Student: The target is a DNA-binding response regulator from Bacteroidota, possibly just one domain of it, and the binder is a nanobody.

Target: MINIRILIADAAFLVREGLKAVIAGYPYMQVVGEASYSDELRQRLEQCQPHVVIMDHNAPGAFSVEDVRYVHELAPAARILMISSGLSRESVFQVLEAGAKGFLLKECDETEILGAIRALRKNEKFFCGKVLDLILERDDPAGPRNNCEPTRLTERETEIVRLMAEGMSTQEMADRLSLSVHTIYTHRKNVMRKLGLTTAAEVILYAINSALVQPGPRV

Starting binder: EVQLVESGGGLVQPGGSLRLSCAASGFTSSNTEYAWFRQAPGKEREGVSGIDLDDGSTYYADSVKGRFTISSDNAKNTVYLQMNSLRPEDTAVYYCARLVFIYRGSINEKLAHYWGKGTLVTVSS

This is the structural model for those sequences.
């Protein structure tokens, strides 16, 4: 299985530890290095061969938009995911013009971070909805699809995924949750749609890989 | 310094062809999305065609599909617009622009960060 090799460049210790913890829940992803300032980033780029570099350029004294250019120079095959805070349209434009292919806010949830990493690995671009609204100068609330808000799976949907991975039947879930079988089926369909999955087995693997459940000893 | 320089404009008869060029210089980023816009006299500027140089994806306004072809020579940092079967309504100043990205196939000038000065195309008998 192909591992996505990820380099994390952020001045904040807690941010790096949080990203490492998120990524560690997925065996197809691997943190291959981290950097807390520009010179360290340049060293890591020469030592690692990352597919994705997660970075925050907005760290005076540690990182700047120039570091985006160093990534392109030293690791031209890598895709840059910016995860930052405190945005202006001009600062976002500078980062995107310098070559970042994804941009998220630090308020983003785990699902959006993982979605962005996967999209960049596939040579796609990924921007959360607030970033898109900013750069398109939209005042209209008619919503785009990629939001940084934690709305990918509802609490109920997450609960359904957990119970599926524990091996519960639709009837058992309905009984456990005091819902109709039809309601359980509807939640399962919504989960599959939101995750882009087509089989229950894929949902179960997602739950295990996301550390929502322990793999069961079912026969 | 960052520059986009258009060339290839001129006078052409209806049904004729022109090839526009946009030479990009001073860019060191991997941002590779370029577009052509045009502005006819008395009208708003509109997107014509766009290209992502990373994967070769191309985009066209409905009014030019099948007649115009966007392409690139990455070694020369140059983007081309081949315009065939030209009509009088194609008369405009054509601008090259570098975009931060193309959103859902839409060539939106609000996403343009750098602009050329434009080259005039006149389609007339």
């Amino acid at each position: 299985m192909i591992n996505i090799r990820i380099l994390i460049a952020d001045a904040a210790f807690l941010v790096r530890e949080g990203l490492k913890a998120v990524i560690a829940g997925y065996p197809y992803m691997q943190v291959v290095g981290e950097a807390s300032y520009s010179d360290e980033l340049r060293q890591r780029l020469e030592q690692c061969q990352p597919h994705v570099v997660i970075m925050d350029h907005n760290a005076p004294g540690a990182f700047s938009v120039e570091d985006v250019r160093y990534v392109h120079e030293l690791a031209p095959a890598a895709r840059i995911l910016m995860i930052s805070s405190g945005l202006s349209r001009e600062s976002v434009f500078q980062v995107l013009e310098a070559g970042a292919k994804g941009f998220l806010l630090k308020e983003c949830d785990e699902t959006e971070i993982l979605g962005a990493i996967r999209a960049l690995r596939k040579n796609e671009k990924f921007f959360c909805g607030k970033v898109l609204d900013l750069i398109l100068e939209r005042d209209d609330p008619a919503g785009p699809r990629n939001n940084c808000e934690p709305t990918r799976l509802t609490e109920r949907e997450t609960e359904i995924v957990r119970l599926m991975a524990e091996g519960m039947s639709t009837q058992e879930m309905a009984d456990r949750l005091s819902l109709s079988v039809h309601t359980i089926y509807t939640h399962r369909k919504n989960v599959m749609r939101k995750l882009g999955l087509t089989t229950a087995a894929e949902v179960i693997l997602y739950a295990i890989n996301s550390a929502l459940v322990q793999p069961g000893p079912r026969v | 310094e960052v520059q986009l320089v258009e060339s290839g404009g001129g006078l052409v008869q209806p049904g004729g062809s022109l090839r526009l060029s946009c030479a990009a210089s001073g860019f060191t980023s991997s941002n590779t999305e370029y577009a052509w816009f045009r502005q006819a006299p008395g009208k708003e500027r509109e997107g014509v065609s766009g290209i992502d140089l990373d994967d070769g994806s191309t985009y066209y306004a409905d009014s030019v599909k099948g007649r115009f072809t966007i392409s690139s020579d990455n070694a020369k940092n140059t983007v081309y617009l081949q315009m065939n079967s030209l009509r009088p309504e194609d008369t405009a100043v054509y601008y090259c622009a570098r975009l931060v990205f193309i959103y859902r196939g839409s060539i939106n000038e609000k996403l343009a960060h750098y602009w050329g000065k434009g080259t005039l195309v006149t389609v007339s008998s």

Where do they meet?

Tutor: On a largely helical surface. All structures and outcomes here are computed, not measured. Numbering runs sequentially along each chain. The binder's CDR3 loop covers the target's hydrophobic Phe93, Leu96, Phe127, Leu132, Ile135 and Leu136, and also meets its Glu97. Acidic residues in CDR1 and CDR2 pair with the target's Arg79, Lys101 and Lys125.

Student: The first trial is L111Y. The binder's Leu111 rests against the target's Ile135 and Leu136. What happens?

Tutor: The replacement is predicted to diminish binding. No reliable pose emerges, but tyrosine may be too bulky or polar for this aliphatic patch.

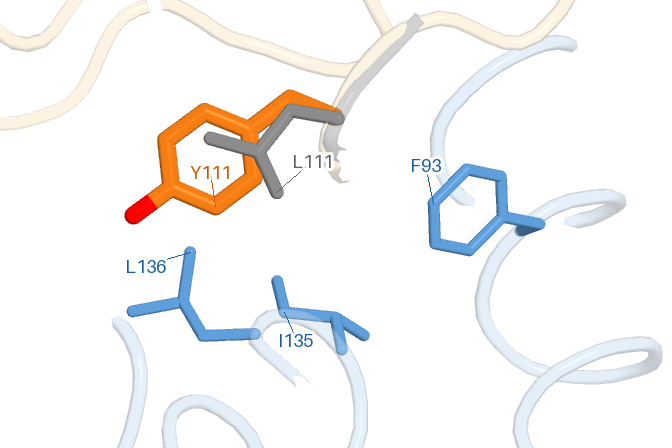
L111Y near the target's Phe93, Ile135 and Leu136, with the old side chain gray, the new one orange and target residues blue. Only one of the repeated predictions is pictured each time, with dashes for its possible hydrogen bonds; the discussion ignores those that don't recur across predictions.

Student: What about V100Q with Y103W? Val100 touches the target's Phe93 and Leu96, and Tyr103 its Leu132 and Leu136.

Tutor: Predicted binding is reduced, and the binder's placement is uncertain. A polar amide among hydrophobic groups or an oversized ring could be responsible.

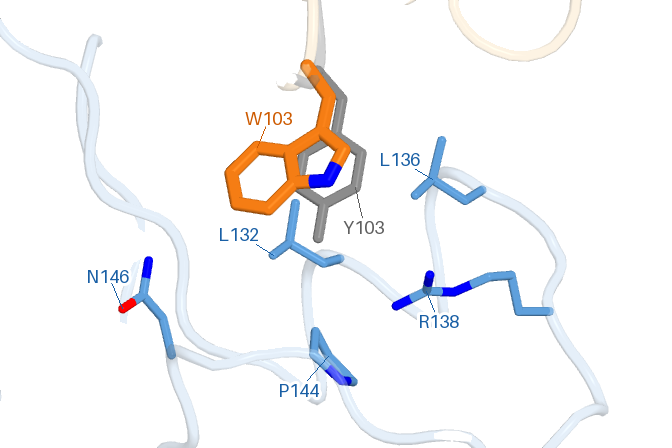
Y103W near the target's Leu132 and Leu136.

Student: And F27L with K110A? Phe27 grazes the target's Glu97, while the backbone of Lys110 hydrogen-bonds to the target's Arg89.

Tutor: The modelled interaction gets weaker. Alanine could make the same backbone bond, and without a dependable pose the cause stays open.

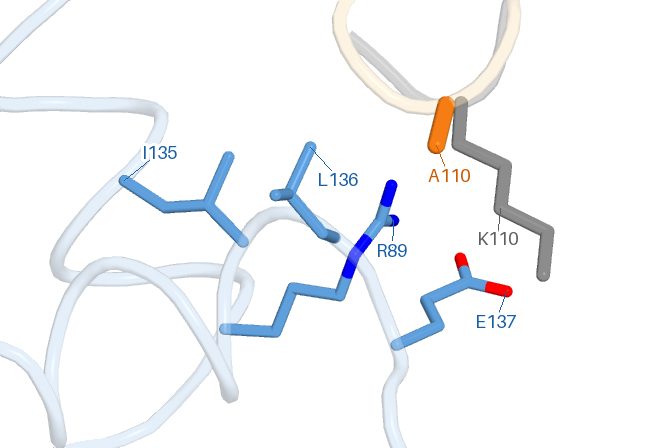
K110A near the target's Arg89, Leu136 and Glu137.

Student: N108I comes with L111R. Asn108 brushes the target's Leu136, which Leu111 contacts along with Ile135.

Tutor: The pair is predicted to destabilize the complex, with no trustworthy pose. As with tyrosine, arginine may suit that greasy patch less than leucine does, though N108I could contribute.

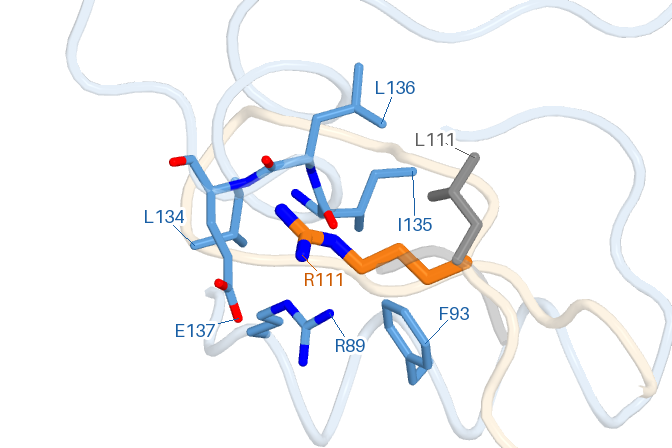
L111R near the target's Phe93, Ile135 and Leu136.

Student: How do S30G and Y103S fare? Ser30 just reaches the target's His72, and Tyr103 lies on its Leu132 and Leu136.

Tutor: Predicted binding is essentially unchanged, so the start remains the running best. The binder shifts, Ser103 finds no lasting partner, and its Phe101 leaves the target's Leu96 and Leu132. A hydrogen bond from the Gly30 backbone to the target's His72 may offset those losses.

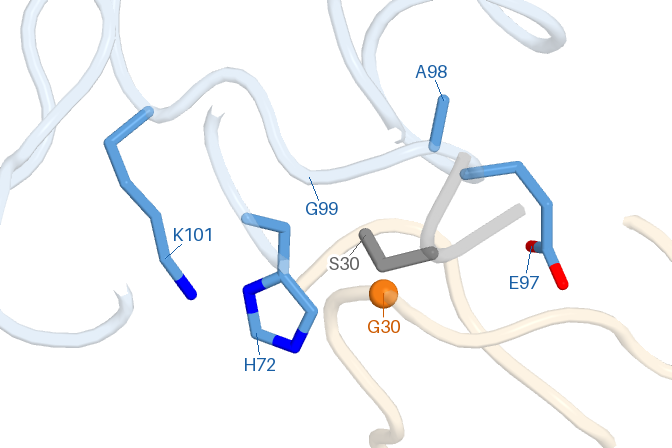
S30G near the target's His72, Glu97 and Lys101.

Student: And S30E alone, at that same light contact with the target's His72?

Tutor: The modelled interaction stays about as strong, and the replacement is not kept. Glu30 now leans on that histidine, apparently adding little.

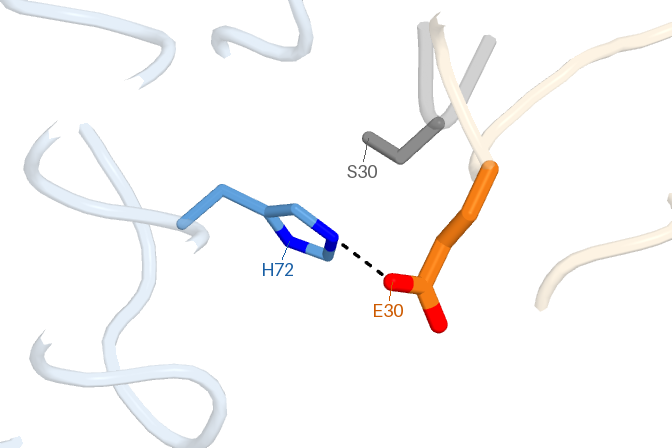
S30E beside the target's His72.

Student: Next come T32L and D52W. Thr32 has no steady partner, and Asp52 forms a salt bridge with the target's Lys125.

Tutor: Together they are predicted to boost binding, giving a new running best. In a shifted pose, Leu32 lies against the target's Glu97, to which the binder's Asn31 and Tyr114 gain hydrogen bonds. These gains may outweigh the costs: Trp52 holds no steady contact, the binder's Arg98 loses its salt bridge to that glutamate, and its Phe101 loses some packing.

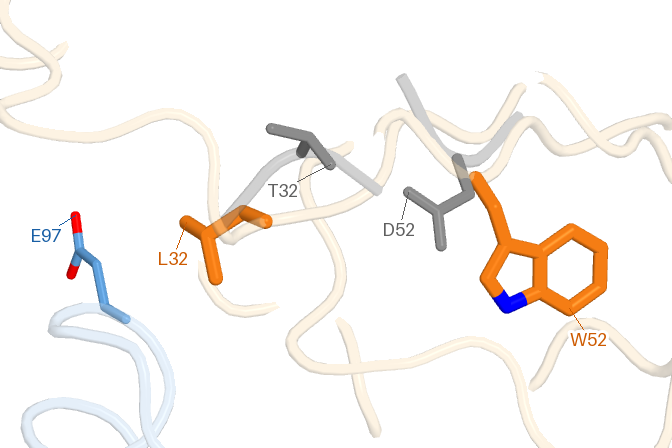
D52W and T32L, with the target's Glu97.

Student: What does R104Q do on top of that? Arg104 has no stable contact, though it began near the target's Arg145.

Tutor: Predicted binding is improved, and the replacement is kept. The pose moves, and Gln104 hydrogen-bonds to the backbone of the target's Pro150 and pairs backbone to backbone with its Thr151. The binder's Phe101 regains the target's Leu96 and Leu132. A neutral amide probably suits this loop better than a positive charge near target arginines.

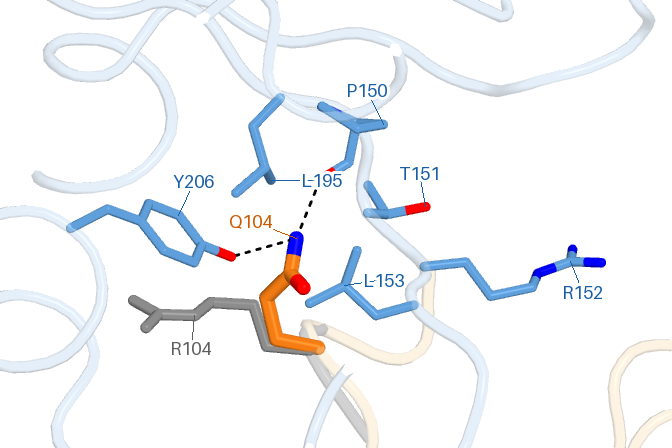
R104Q near the target's Pro150, Thr151 and Arg152.

Student: Consider Y103R with S106L. Tyr103 now hydrogen-bonds to the target's Glu149 besides covering its Leu132 and Leu136; Ser106 has no regular partner.

Tutor: The modelled interface deteriorates. Arg103 only skims the target's Lys194 and Leu195, Leu106 stays unengaged, and the binder moves, taking Leu32 off the target's Glu97. Losing the ring's packing is a plausible cause.

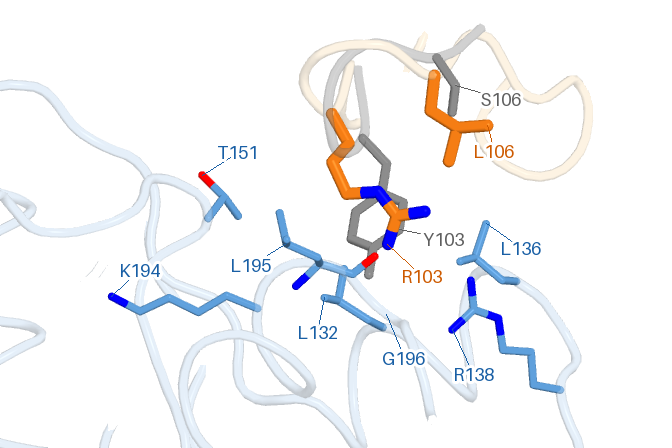
Y103R and S106L near the target's Leu132, Leu136, Lys194 and Leu195.

Student: What of E33A with W52D? Glu33 forms a salt bridge with the target's Lys125, and Trp52 by now rests on its Arg152.

Tutor: The modelled interaction gets much stronger, and this becomes the running best. Ala33 makes no steady contact, while the restored Asp52 takes over the target's Lys125. As the pose adjusts, the binder's Asp54 gains a salt bridge to the target's Arg79 and packing against its Lys101. CDR2 acids may serve this basic patch better without another acid nearby, but neither replacement is tested alone.

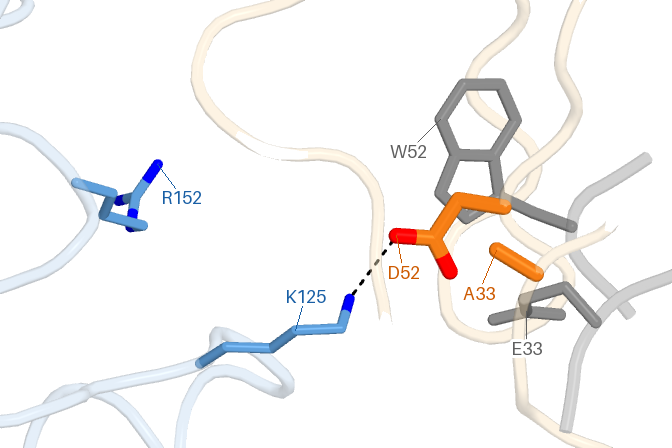
W52D and E33A, with the target's Lys125 and Arg152.

Student: Then R98L and F101L. The binder's Arg98 again pairs with the target's Glu97, and its Phe101 contacts the target's Leu96, Lys125, Phe127, Leu132 and Ile135.

Tutor: This trial is predicted to diminish binding. The binder shifts, Leu98 has no lasting contact, and Leu101 keeps only the target's Phe127. Leucine offers no charge at one position and probably fills too little space at the other.

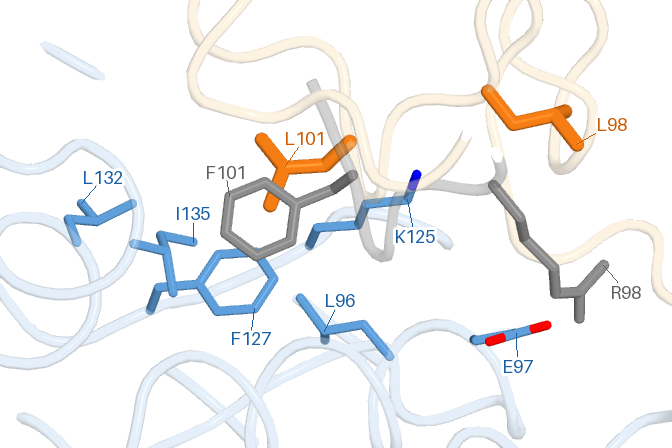
F101L and R98L near the target's Leu96, Glu97, Phe127 and Ile135.

Student: How about D54P with K110R? Asp54 bridges to the target's Arg79 and Lys125. Lys110 has its backbone bond to the target's Arg89, packing on its Leu136 and a salt bridge to its Glu137.

Tutor: Predicted binding is sharply reduced. Pro54 loses the aspartate's contacts, whereas Arg110 retains the lysine's. That suggests the missing charge or proline's rigid backbone matters, although K110R cannot be cleared.

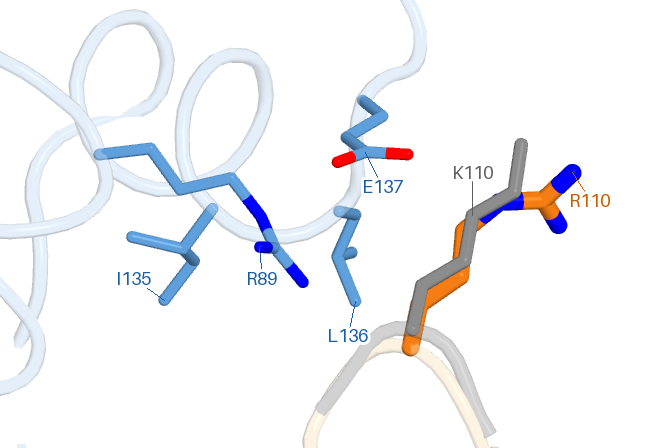
K110R near the target's Arg89, Leu136 and Glu137.

Student: And N31S with S106L? Asn31 hydrogen-bonds to the target's Lys101 through backbone and side chain; Ser106 remains unengaged.

Tutor: The pair is predicted to stabilize the complex and is carried forward. Ser31 preserves that bonding, and Leu106 grazes the target's Leu195. Elsewhere, the binder's Asp55 pairs with the target's Arg152, its Lys65 bonds to the backbone of the target's Asn209, and its Phe101 reaches the target's Thr151. The benefit may be indirect, and could come from either replacement.

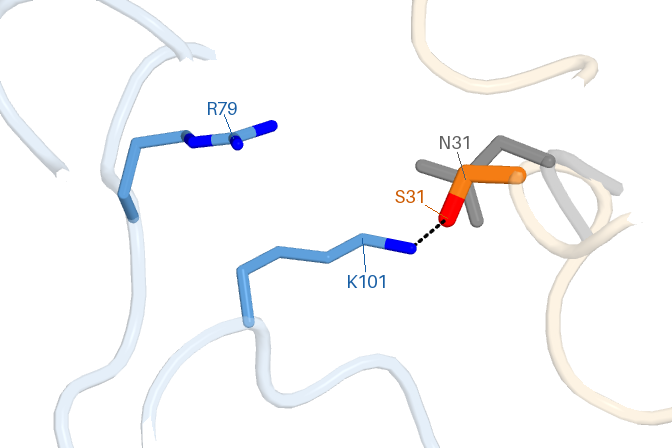
N31S near the target's Arg79 and Lys101.

Student: What follows from V100F with Y103S? Val100 sits on the target's Phe93 and Leu96, and Tyr103 touches its Leu132, Leu136, Glu149 and Thr151.

Tutor: The modelled interaction gets weaker. Phe100 adds the target's Glu97 and Ile135, but the binder's Phe101 loses the target's Leu96 and Ile135, perhaps through crowding. Ser103 hardly reaches the target. Serine was tolerated there alongside S30G, but the tyrosine now has more contacts to lose.

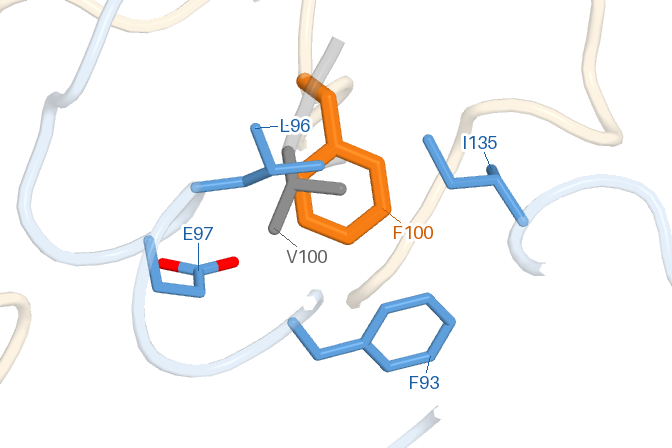
V100F near the target's Phe93, Leu96, Glu97 and Ile135.

Student: Y103N replaces that same tyrosine, and comes with N108V, where Asn108 brushes the target's Leu136.

Tutor: Predicted binding is reduced. Val108 touches just as lightly, while Asn103 hydrogen-bonds to the backbone of the target's Lys194 and Leu195. Those bonds apparently cannot make up for the ring, and the binder also loses its Asp55 salt bridge and some Phe101 packing.

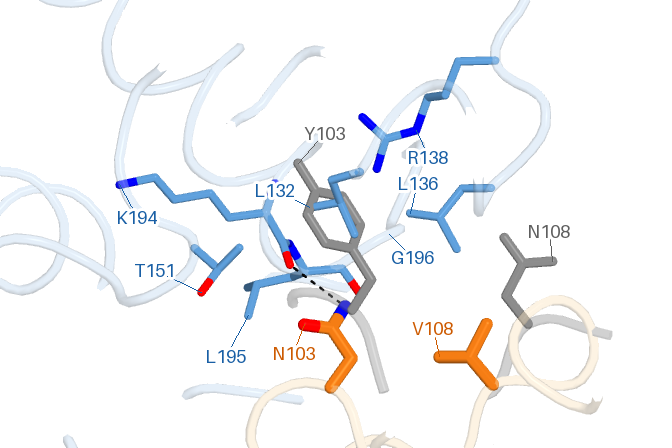
Y103N and N108V near the target's Leu136, Lys194 and Leu195.

Student: And Y103K with Y114R? Tyr103 has those same partners, and Tyr114 lies against the target's Glu97.

Tutor: The modelled interface deteriorates greatly. Arg114 gains a salt bridge to that glutamate, but the pose shifts, the binder's Arg98 stops packing there, and Lys103 has no steady partner. A charged chain is probably a poor substitute for a ring on the target's leucines.

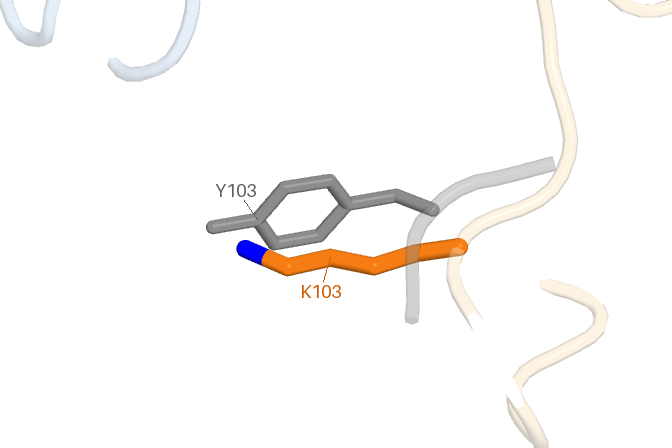
Y103K, with no target residue near enough to draw.

Student: What about S31E with K110R? Ser31 hydrogen-bonds to the target's Lys101, and Lys110 meets its Arg89, Leu136 and Glu137.

Tutor: They are predicted to diminish binding severely. Glu31 keeps the backbone bond but loses the side-chain one, while Arg110 retains all its partners. These contacts hardly explain so large a drop. Glutamate may fit poorly, but K110R also accompanied the steep fall with D54P.

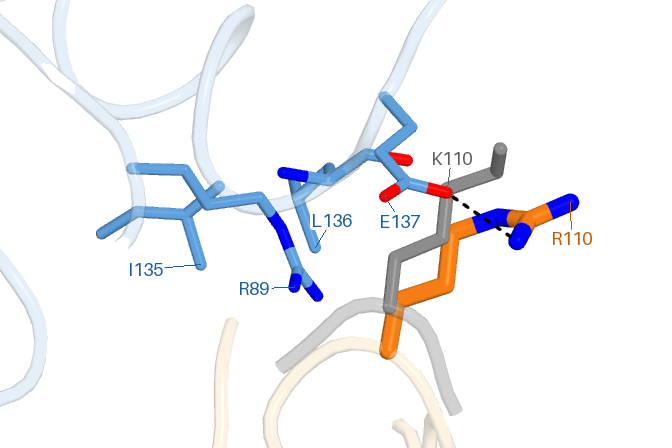
K110R beside the target's Arg89, Ile135, Leu136 and Glu137.

Student: Which design comes out best overall?

Tutor: The one carrying N31S, T32L, E33A, R104Q and S106L, with Asp52 restored. Its predicted binding is greatly improved over the start, and its interface is modelled with confidence.

Final binder: EVQLVESGGGLVQPGGSLRLSCAASGFTSSSLAYAWFRQAPGKEREGVSGIDLDDGSTYYADSVKGRFTISSDNAKNTVYLQMNSLRPEDTAVYYCARLVFIYQGLINEKLAHYWGKGTLVTVSS

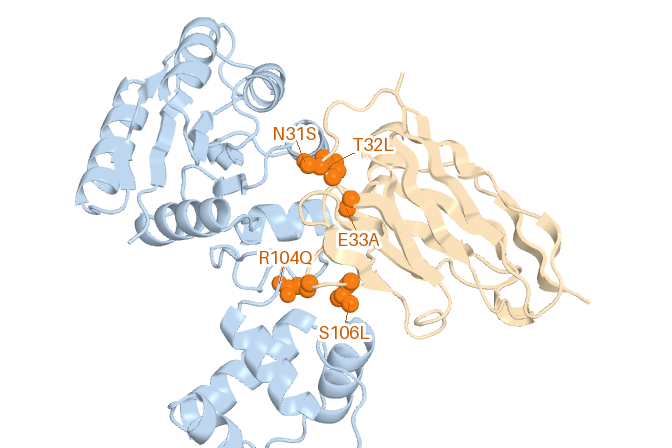
The whole final complex, with the target pale blue, the binder pale orange and side chains that differ from the start as orange spheres.

Student: So what does this target want from a binder?

Tutor: The predictions favor a hydrophobic CDR3 core: aliphatic Val100 and Leu111 with aromatic Phe101 and Tyr103, covering the target's patch around Phe93, Leu96, Leu132 and Leu136. Beside it, they favor neutral Gln104 bonding to the target's backbone at Pro150 and Thr151, the only gain traced to a single replacement.

Around that core, they favor binder aspartates at 52, 54 and 55 facing the target's Lys125, Arg79 and Arg152, with a small, neutral Ala33 in CDR1. The binder's small, polar Ser31 meets the target's Lys101, its Leu32 and Arg98 engage the target's Glu97, and its Lys110 pairs with the target's Glu137.

They disfavor tyrosine or arginine at binder position 111, glutamine or phenylalanine at 100, leucine at 98 and 101, positive charge at 103, proline at 54, glutamate at 31 and arginine at 110. Apart from L111Y, those warnings come from paired replacements, so each one's share is uncertain.